Side-chain replacements in a minibinder against an XRE-family transcriptional regulator

The target was a Comamonadaceae transcriptional regulator with an XRE-family HTH domain: MDSQDSKQHLWRSLEVLMEHHYGAVNINRLSRESGVGLGTVARLKSSDSSIALDKLDKLAAVFGVEPWQLLKPGYSPTESAGAFSPLAADIAKALDAVHDPAAQQRAYALALQVIGLANSPVPASQSNGHAPIPSPTPHQ

The starting design was a 66-residue minibinder: SPSQRKIDRAIDTLEDKIQHHKKVDKRYKAKAARGEDSKEDERKERRARKDVFDAAEILLDIALNQ

Computed backbone of the complex, before any changes:
């Protein structure tokens, strides 16, 4: 159901956000605060109208969220933004730096094994906490 | 390219360290299942594990700084 209809996700996300921020679904208030016409906001409820991207931007701005967050299935106001942590971003950059596709696939497979090892229990004579993964050193 | 050759060598090294750790870990677990493991067996596994993480860090550093 999810990837098939972004218009349904848009309305559901706006419902959740209005309940959270306004205490109720309130399309008049949403229209006033966003600058999107009341008729346009009202038609989002039926989930069969498309919306211009500039209006999507305006709706997202009311709640301080990114426009793409309104379009995903199952929006939650407590979910973090979709950006990766700096550590995860560095790993992605490192993988992209491997230009030969065969070498890149090897590096990917080995990285999964390293992560698996980091999550493995330490041999039985240990009390706990053996698998410290060294953090990448920040570069200047 | 010189930077890609450094990356290729670091990938090979990481794979070697992972394969070595697998052998050490398999031997340790077999001994432990029989109650025959020692502190030296544990230290061997720990060294091999550290060598894996060290090789991974080197690969990451080379790839990020090319």
């Amino acid at each position: 159901m999810d990837s098939q209809d972004s218009k349904q996700h848009l309305w559901r996300s706006l419902e959740v956000l209005m309940e959270h921020h306004y205490g109720a679904v309130n399309i008049n208030r949403l229209s006033r605060e966003s600058g999107v016409g009341l008729g346009t906001v009202a038609r989002l409820k039926s989930s069969d109208s498309s919306i211009a991207l500039d209006k999507l931007d305006k709706l997202a701005a009311v709640f301080g969220v990114e426009p793409w967050q309104l379009l995903k299935p199952g929006y939650s106001p407590t979910e973090s933004a979709g950006a990766f942590s700096p550590l995860a971003a560095d790993i992605a950059k490192a993988l992209d730096a491997v230009h030969d596709p065969a070498a890149q696939q090897r590096a990917y497979a080995l990285a999964l094994q390293v992560i698996g090892l980091a999550n493995s229990p330490v041999p039985a004579s240990q009390s706990n906490g053996h698998a410290p993964i060294p953090s990448p050193t920040p570069h200047q | 390219s010189p930077s890609q050759r450094k990356i290729d060598r670091a990938i090979d090294t990481l794979e070697d360290k992972i394969q070595h750790h697998k052998k050490v870990d398999k031997r340790y677990k077999a001994k432990a299942a029989r109650g025959e493991d020692s502190k030296e067996d544990e230290r061997k596994e720990r060294r091999a594990r550290k060598d894996v993480f060290d090789a991974a860090e080197i690969l990451l550093d080379i790839a990020l700084n090319q």

The binder's two helices lay against a largely helical stretch of the target, from Asp90 to Ala118, and reached the loop beyond it. The target offered nonpolar side chains such as Val98, Leu110, Val114 and Leu117, alongside polar Arg106 and Gln113. Below, residues numbered 90 and up are the target's, and all others are the binder's.

All structures and effects on binding here were computed, not measured in a laboratory. Each variant was built on and compared with the best design so far, called the reference.

The first replacement was Glu42→Leu in helix 2, where the glutamate had hydrogen-bonded to target Ser125. With it in place, the binder was predicted to outperform the starting design. The leucine rested against target Ala124, suggesting that nonpolar contact suited this loop better than a charged hydrogen-bond partner. This variant became the reference.

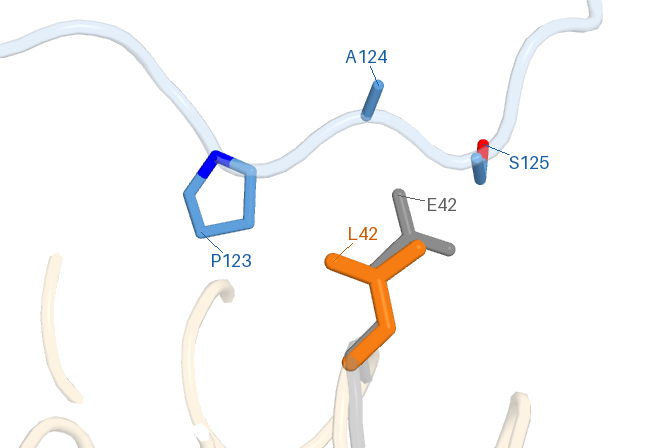
Glu42→Leu beside target Pro123, Ala124 and Ser125, with the old side chain gray, the new one orange and target residues blue. Each close-up shows one of several predicted models, with close polar atoms joined by dashes; the text follows the consensus of the predictions, so the two can differ.

Ala32→Phe changed a helix 1 residue that had no steady target contact. For this binder, the modelled association was on par with the reference. The ring reached target Ser125, but that contact apparently added little, and Ala32 stayed.

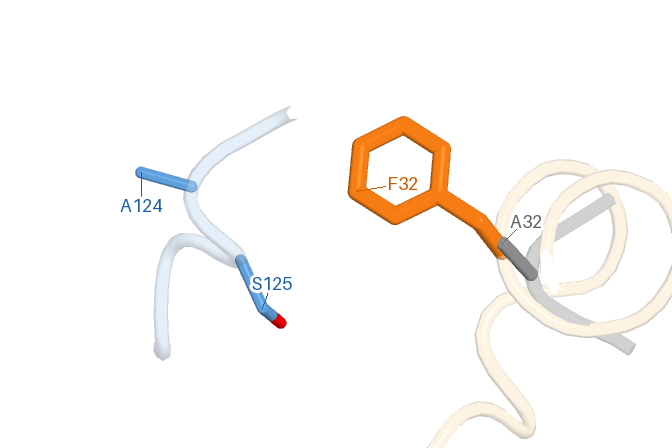
Ala32→Phe near target Ala124 and Ser125.

Glu15→Asp, Val52→Ser and Leu64→Trp came together. Glu15 had formed a salt bridge with target Arg106 and touched Leu110, Val52 had met Leu117, and Leu64 had sat against Asp90, Lys93 and Ala94. Predicted binding came out far weaker than for the reference. The binder could not be placed reliably, so there were no new contacts to read. A shorter acid, a polar group beside a leucine and an oversized ring were all plausible causes.

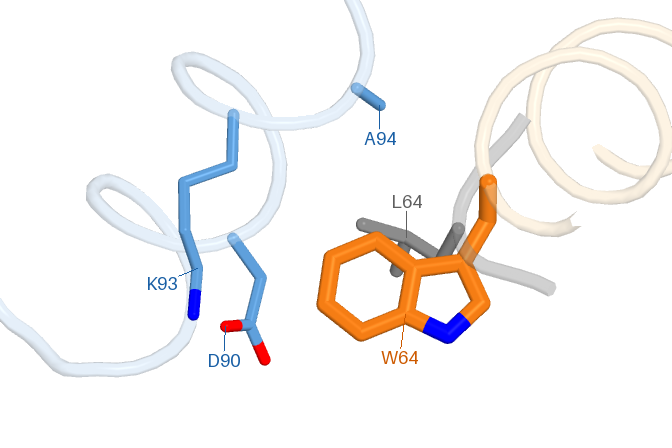
Leu64→Trp with target Asp90, Lys93 and Ala94.

Asp12→Pro, Glu15→Leu and Arg46→Glu replaced the helix 1 acids paired with target Arg106, plus a helix 2 arginine that hydrogen-bonded to Ser125 in the reference. When they were introduced, the modelled complex was far weaker, with no dependable binding geometry. Losing the salt bridges may have mattered, but proline also tends to break a helix, and the charge reversal at 46 could have contributed.

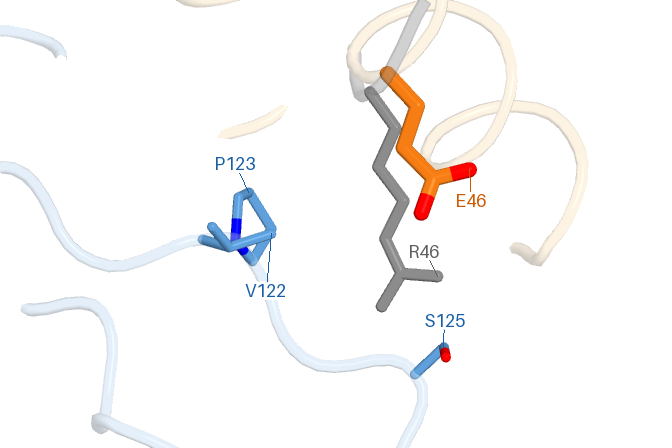
Arg46→Glu with target Val122, Pro123 and Ser125.

The next variant combined Glu15→Tyr, Arg49→Met and Phe53→Gln. Glu15 had paired with target Arg106, Arg49 had hydrogen-bonded to the backbone of Leu117 and Ser120, and Phe53 had covered Val114, Leu117 and Ala118. Relative to the reference, predicted affinity was sharply lowered, and the binder's position was uncertain. Methionine cannot donate arginine's hydrogen bonds and glutamine is a poor cover for a greasy patch, so either could have compounded the loss of the acid.

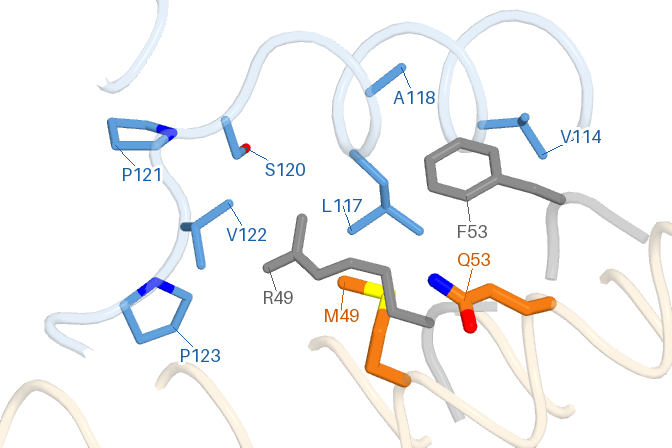
Arg49→Met and Phe53→Gln with target Val114, Leu117, Ala118 and Ser120.

Ile11→Glu, Lys22→Thr and Phe53→Thr involved both helices. Ile11 had nestled among target Ala103, Arg106 and Ala107, Lys22 had hydrogen-bonded to Gln113, and Phe53 had lain over the patch around Val114. This variant was predicted to perform far worse than the reference. No trustworthy arrangement emerged, though a charge in a mostly nonpolar niche and a small residue in place of a broad ring both seemed likely costs.

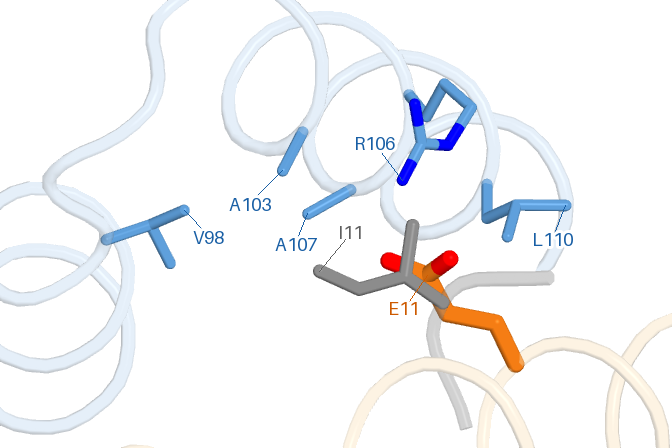
Ile11→Glu among target Val98, Ala103, Arg106, Ala107 and Leu110.

Ile7→Val, Ile11→Thr and Ile18→Lys ran along one face of helix 1. Ile7 had touched target Val98, Ile11 the niche by Ala107, and Ile18 both Leu110 and Gln113. With these in place, the binder was predicted to underperform the reference by a wide margin. It found no convincing position, perhaps because its hydrophobic stripe had become smaller and more polar.

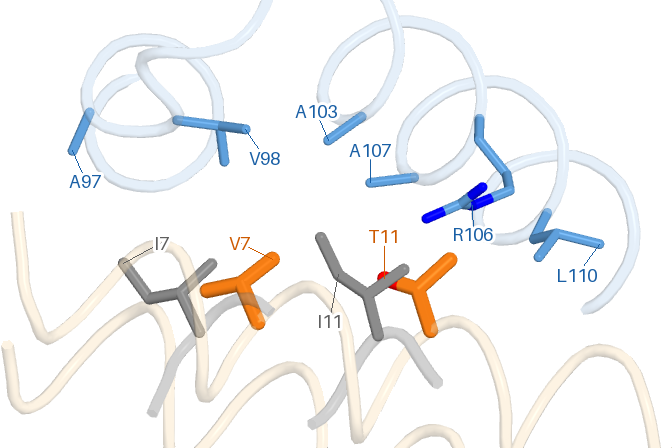
Ile11→Thr and Ile7→Val with target Val98, Ala103, Arg106 and Ala107.

Asp37→Ala fell in the loop between the binder's helices, where the aspartate made no lasting target contact. The computed association was on par with the reference. Alanine made no lasting contact either, which probably explained the tie, and it was not kept.

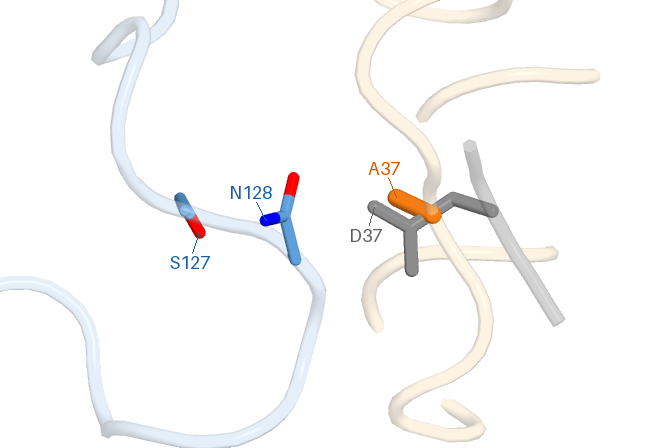
Asp37→Ala with target Ser127 and Asn128.

Lys29→Arg, Ala32→Phe and Glu45→Ala changed residues that had no steady target contact in the reference. With this set, predicted binding came out stronger. Arg29 reached target Pro136, and Ala45 met Pro123. Phe32 lay against Ser125, Gln126, Pro132 and Ile133, and its backbone hydrogen-bonded to Gln126. Binder Tyr28 and Arg46 also gained hydrogen bonds to the backbone of target Ala124 and Pro123, respectively.

Since Ala32→Phe alone had been neutral, the gain seemed to need at least one of its companions, perhaps to let the target loop settle closer. All three were carried forward in the new reference.

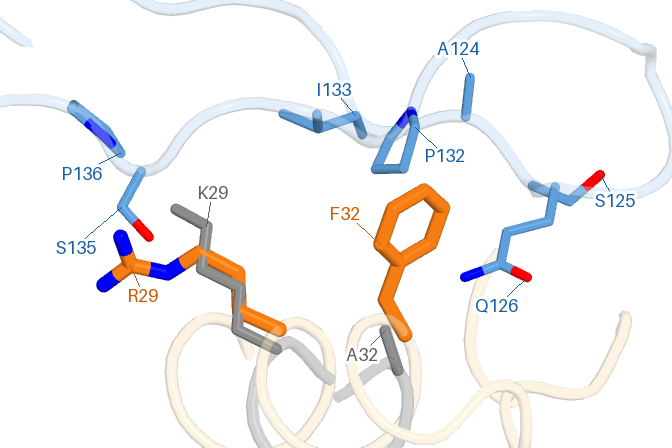
Ala32→Phe and Lys29→Arg with target Ser125, Gln126, Pro132, Ile133 and Pro136.

Arg46→Leu removed the side chain now bonded to the backbone of target Pro123. When it was introduced, the modelled complex was about as tight as before. Leucine leaned on Pro123 instead, so nonpolar contact may have offset the lost hydrogen bond. The reference kept Arg46.

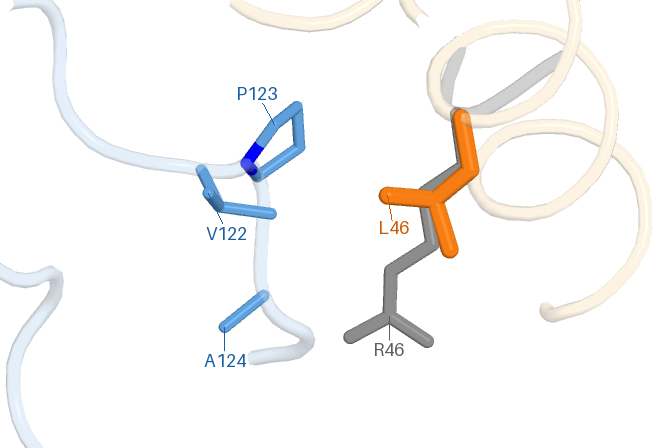
Arg46→Leu beside target Val122, Pro123 and Ala124.

Leu64→Tyr sat near the end of helix 2, where leucine had contacted target Asp90, Lys93 and Ala94. Relative to the reference, predicted affinity was lowered. Tyrosine kept Asp90 and Lys93 but lost Ala94, while binder Gln4 lost its hydrogen bond to Ala97 and its packing against His99. The larger ring may have fitted poorly and shifted this end of the binder.

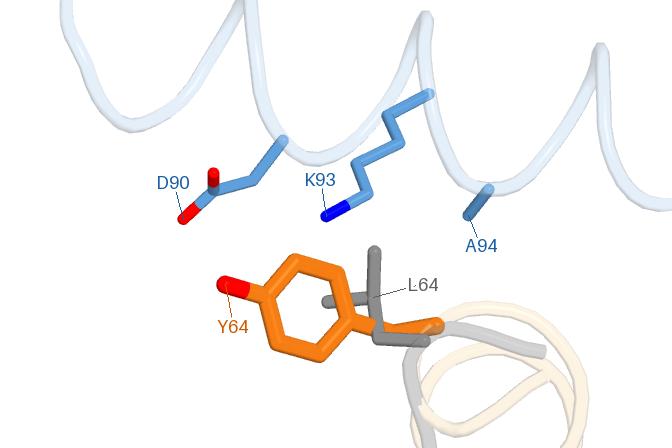
Leu64→Tyr with target Asp90, Lys93 and Ala94.

Ile18→Phe, Arg29→His and Leu42→Phe followed. Ile18 had touched target Leu110 and Gln113, Arg29 had reached Pro136, and Leu42 now spanned Pro123 to Ser125. The variant was predicted to perform worse than the reference. Phe18 traded Leu110 for Leu117, His29 made no steady contact, and Phe42 kept the same partners. The hydrogen bonds from binder Lys22 to Gln113 and from Arg46 to Pro123 disappeared, possibly because the new rings crowded their neighbors.

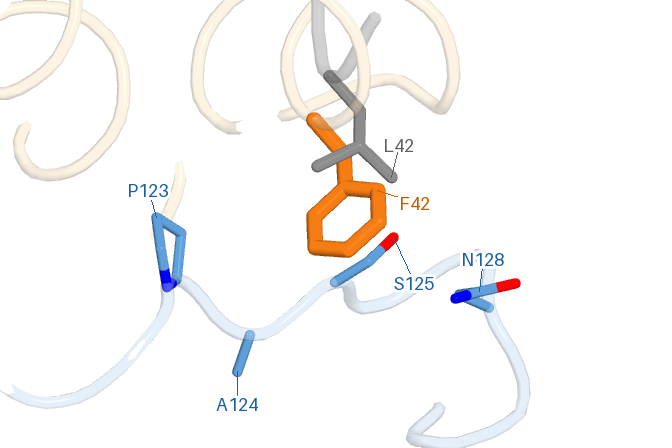
Leu42→Phe with target Pro123, Ala124, Ser125 and Asn128.

Leu42→Gln, Val52→Ile and Leu64→Phe were spread along helix 2, where the old residues had met the target's Pro123 loop, Leu117 and the patch around Ala94, respectively. With these in place, the binder was expected to fall far short of the reference. Its placement was too uncertain for contacts to explain why. Added polarity at 42 or added bulk at 52 and 64 could have been responsible.

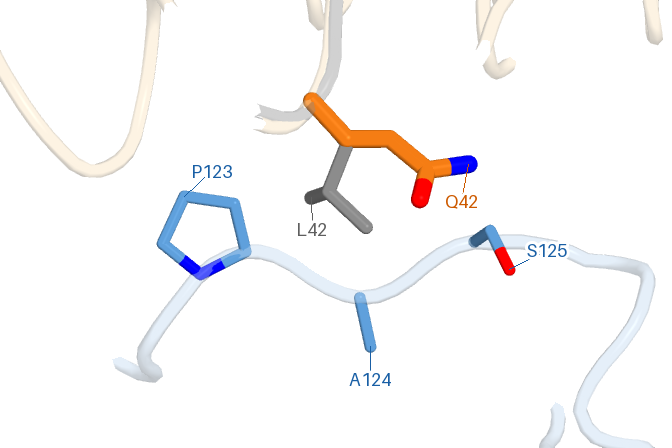
Leu42→Gln with target Pro123, Ala124 and Ser125.

Ile11→Ala, Lys22→Val and Phe32→Ala shortened side chains that had engaged the target's Ala107 niche, Gln113 and the loop around Gln126, respectively. The modelled association was strongly disfavored relative to the reference. Ala11 only grazed target Arg106 and Leu110, Val22 and Ala32 had no stable partners, and binder Gln4 lost its hold on Ala97 and His99. Helix 1 appeared to have loosened along its length, though no single replacement could be blamed.

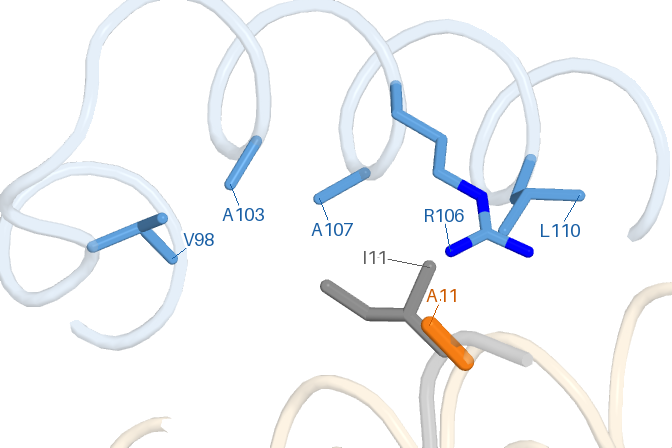
Ile11→Ala among target Val98, Ala103, Arg106, Ala107 and Leu110.

Ala63→Ser added a hydroxyl to a helix 2 residue lying against target Ala94. Computed binding came out about equal to the reference. Serine kept the same contact, presumably being small enough for the space, and the reference was unchanged.

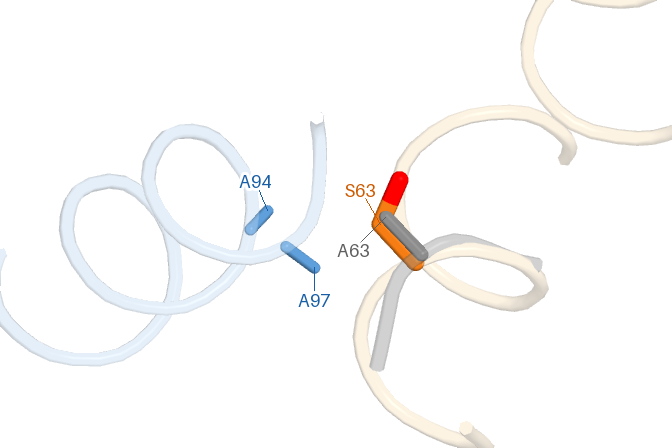
Ala63→Ser beside target Ala94 and Ala97.

Lys6→Arg and Asp8→Leu in helix 1 were combined with Asp37→Ala in the loop. Lys6 had no steady partner, Asp8 brushed target Ala103, and Asp37 now brushed Ser125 and Gln126. When these were introduced, the predicted complex was tighter, and the variant became the reference.

Arg6 still lacked a partner and Leu8 still only brushed Ala103, but Ala37 settled against target Gln126 and hydrogen-bonded to it through its backbone. Asp37→Ala had been neutral earlier, so it may have become useful once the target loop lay nearby. The other replacements could also have helped, for instance because leucine favors a helix more than aspartate does.

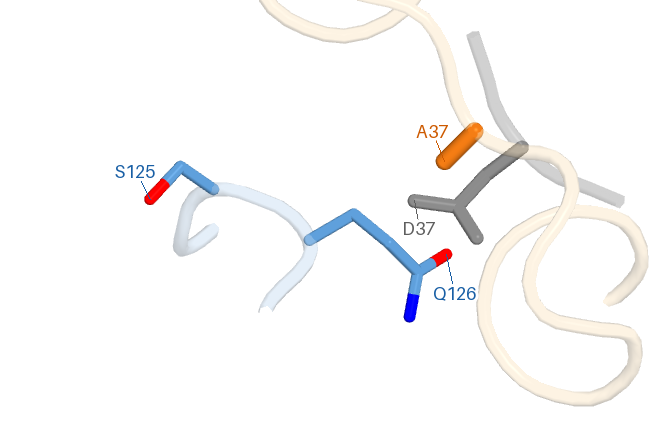
Asp37→Ala with target Ser125 and Gln126.

Another variant carried Leu14→Tyr, Phe32→Ile and Leu42→Tyr. Leu14 had sat against target Leu110 and Val114, Phe32 against Gln126, and Leu42 along Pro123 to Ser125. Relative to the reference, predicted affinity was greatly lowered, and no well-defined complex resulted. Tyrosine may have been too large or polar for either leucine site, and branched isoleucine may have been a poor substitute for a flat ring.

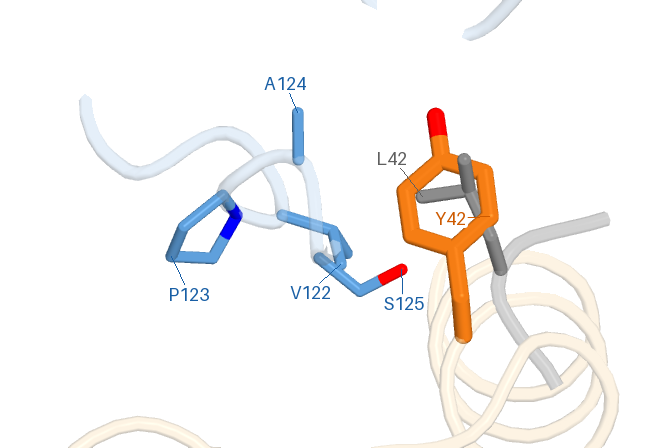
Leu42→Tyr with target Val122, Pro123, Ala124 and Ser125.

Gln4→His, His21→Trp and Leu64→Gln were tried together. Gln4 had hydrogen-bonded to the backbone of target Ala97 and His99, His21 had touched Leu117, and Leu64 had met Asp90, Lys93 and Ala94. This variant performed worse than the reference in the prediction. His4 lay against Asp100 without those hydrogen bonds, Trp21 kept Leu117, and Gln64 only skimmed Asp90 and Ala94. Binder Ile11 regained contact with Ala103, but Arg46 lost Val122 and Arg49 lost its bond to the Ser120 backbone. Poorer anchoring at 4 and 64 was a plausible cause.

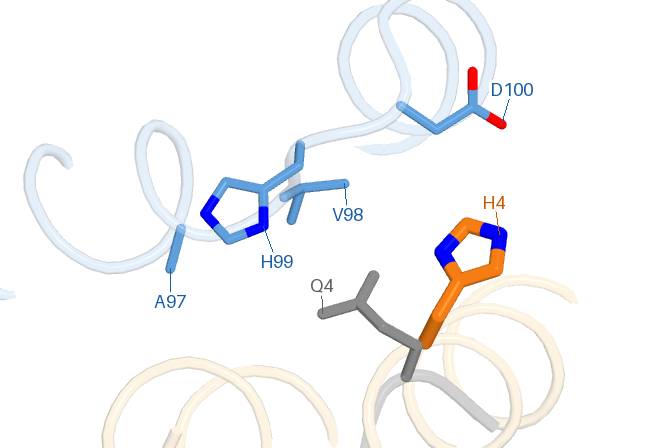
Gln4→His with target Ala97, Val98, His99 and Asp100.

Ile7→Val, Glu15→Arg and Leu42→Pro replaced residues that had contacted the target's Val98, its Arg106 and Leu110, and its Pro123 loop, respectively. With these in place, the binder was predicted to underperform the reference badly. Val7 and Pro42 made only faint contact, and Arg15 kept Leu110 but had no salt bridge. Binder Ile11 and Asp12 also lost Arg106, and Tyr28 lost Pro123. Charge repulsion probably displaced Arg106, while proline may have distorted helix 2.

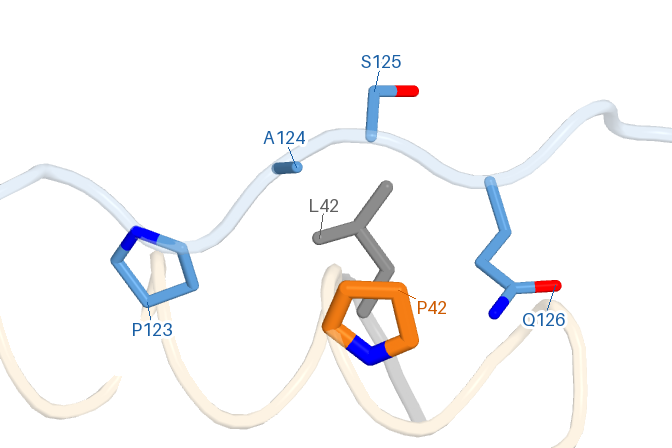
Leu42→Pro with target Pro123, Ala124, Ser125 and Gln126.

The best design overall carried Lys6→Arg, Asp8→Leu, Lys29→Arg, Ala32→Phe, Asp37→Ala, Glu42→Leu and Glu45→Ala. It was predicted to bind far better than the starting design, with a confidently modelled interface.

Its sequence was: SPSQRRILRAIDTLEDKIQHHKKVDKRYRAKFARGEASKEDLRKARRARKDVFDAAEILLDIALNQ

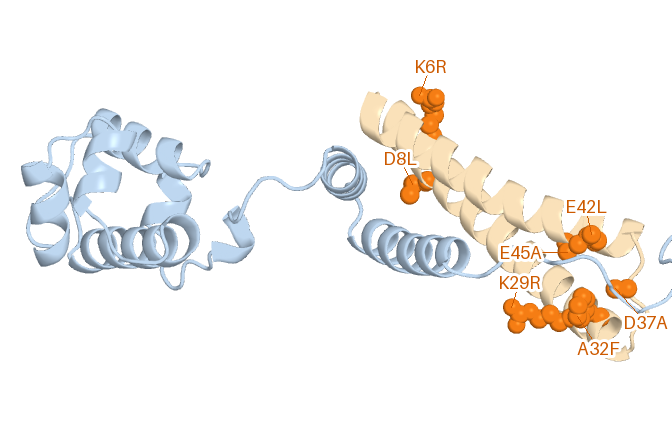
The whole final complex, with the target pale blue, the binder pale orange and side chains that differ from the start as orange spheres.

On the target's helical surface, the predictions favored keeping the binder's nonpolar face: Ile7, Ile11, Leu14 and Ile18 on helix 1, Val52, Phe53 and Ala56 around target Val114 and Leu117, and Leu64 beside Ala94, with a small residue at 63. They also favored designs that retained the polar partners, namely acids at 12 and 15 for target Arg106, Lys22 for Gln113, and Gln4 and Arg49 for the target backbone. Most of these were changed only in groups, and Ala56 never, so their individual weights remained uncertain.

The new contacts that accompanied predicted gains lay mainly along the target loop from Pro123 to Gln126. Leucine at binder position 42 helped by itself, Phe32, Ala37 and Ala45 belonged to successful combinations, and position 46 accepted arginine or leucine. The predictions disfavored tyrosine at 64, along with combinations that put proline in a helix, removed the acid at 15, or made the nonpolar face smaller, more polar or crowded with larger rings.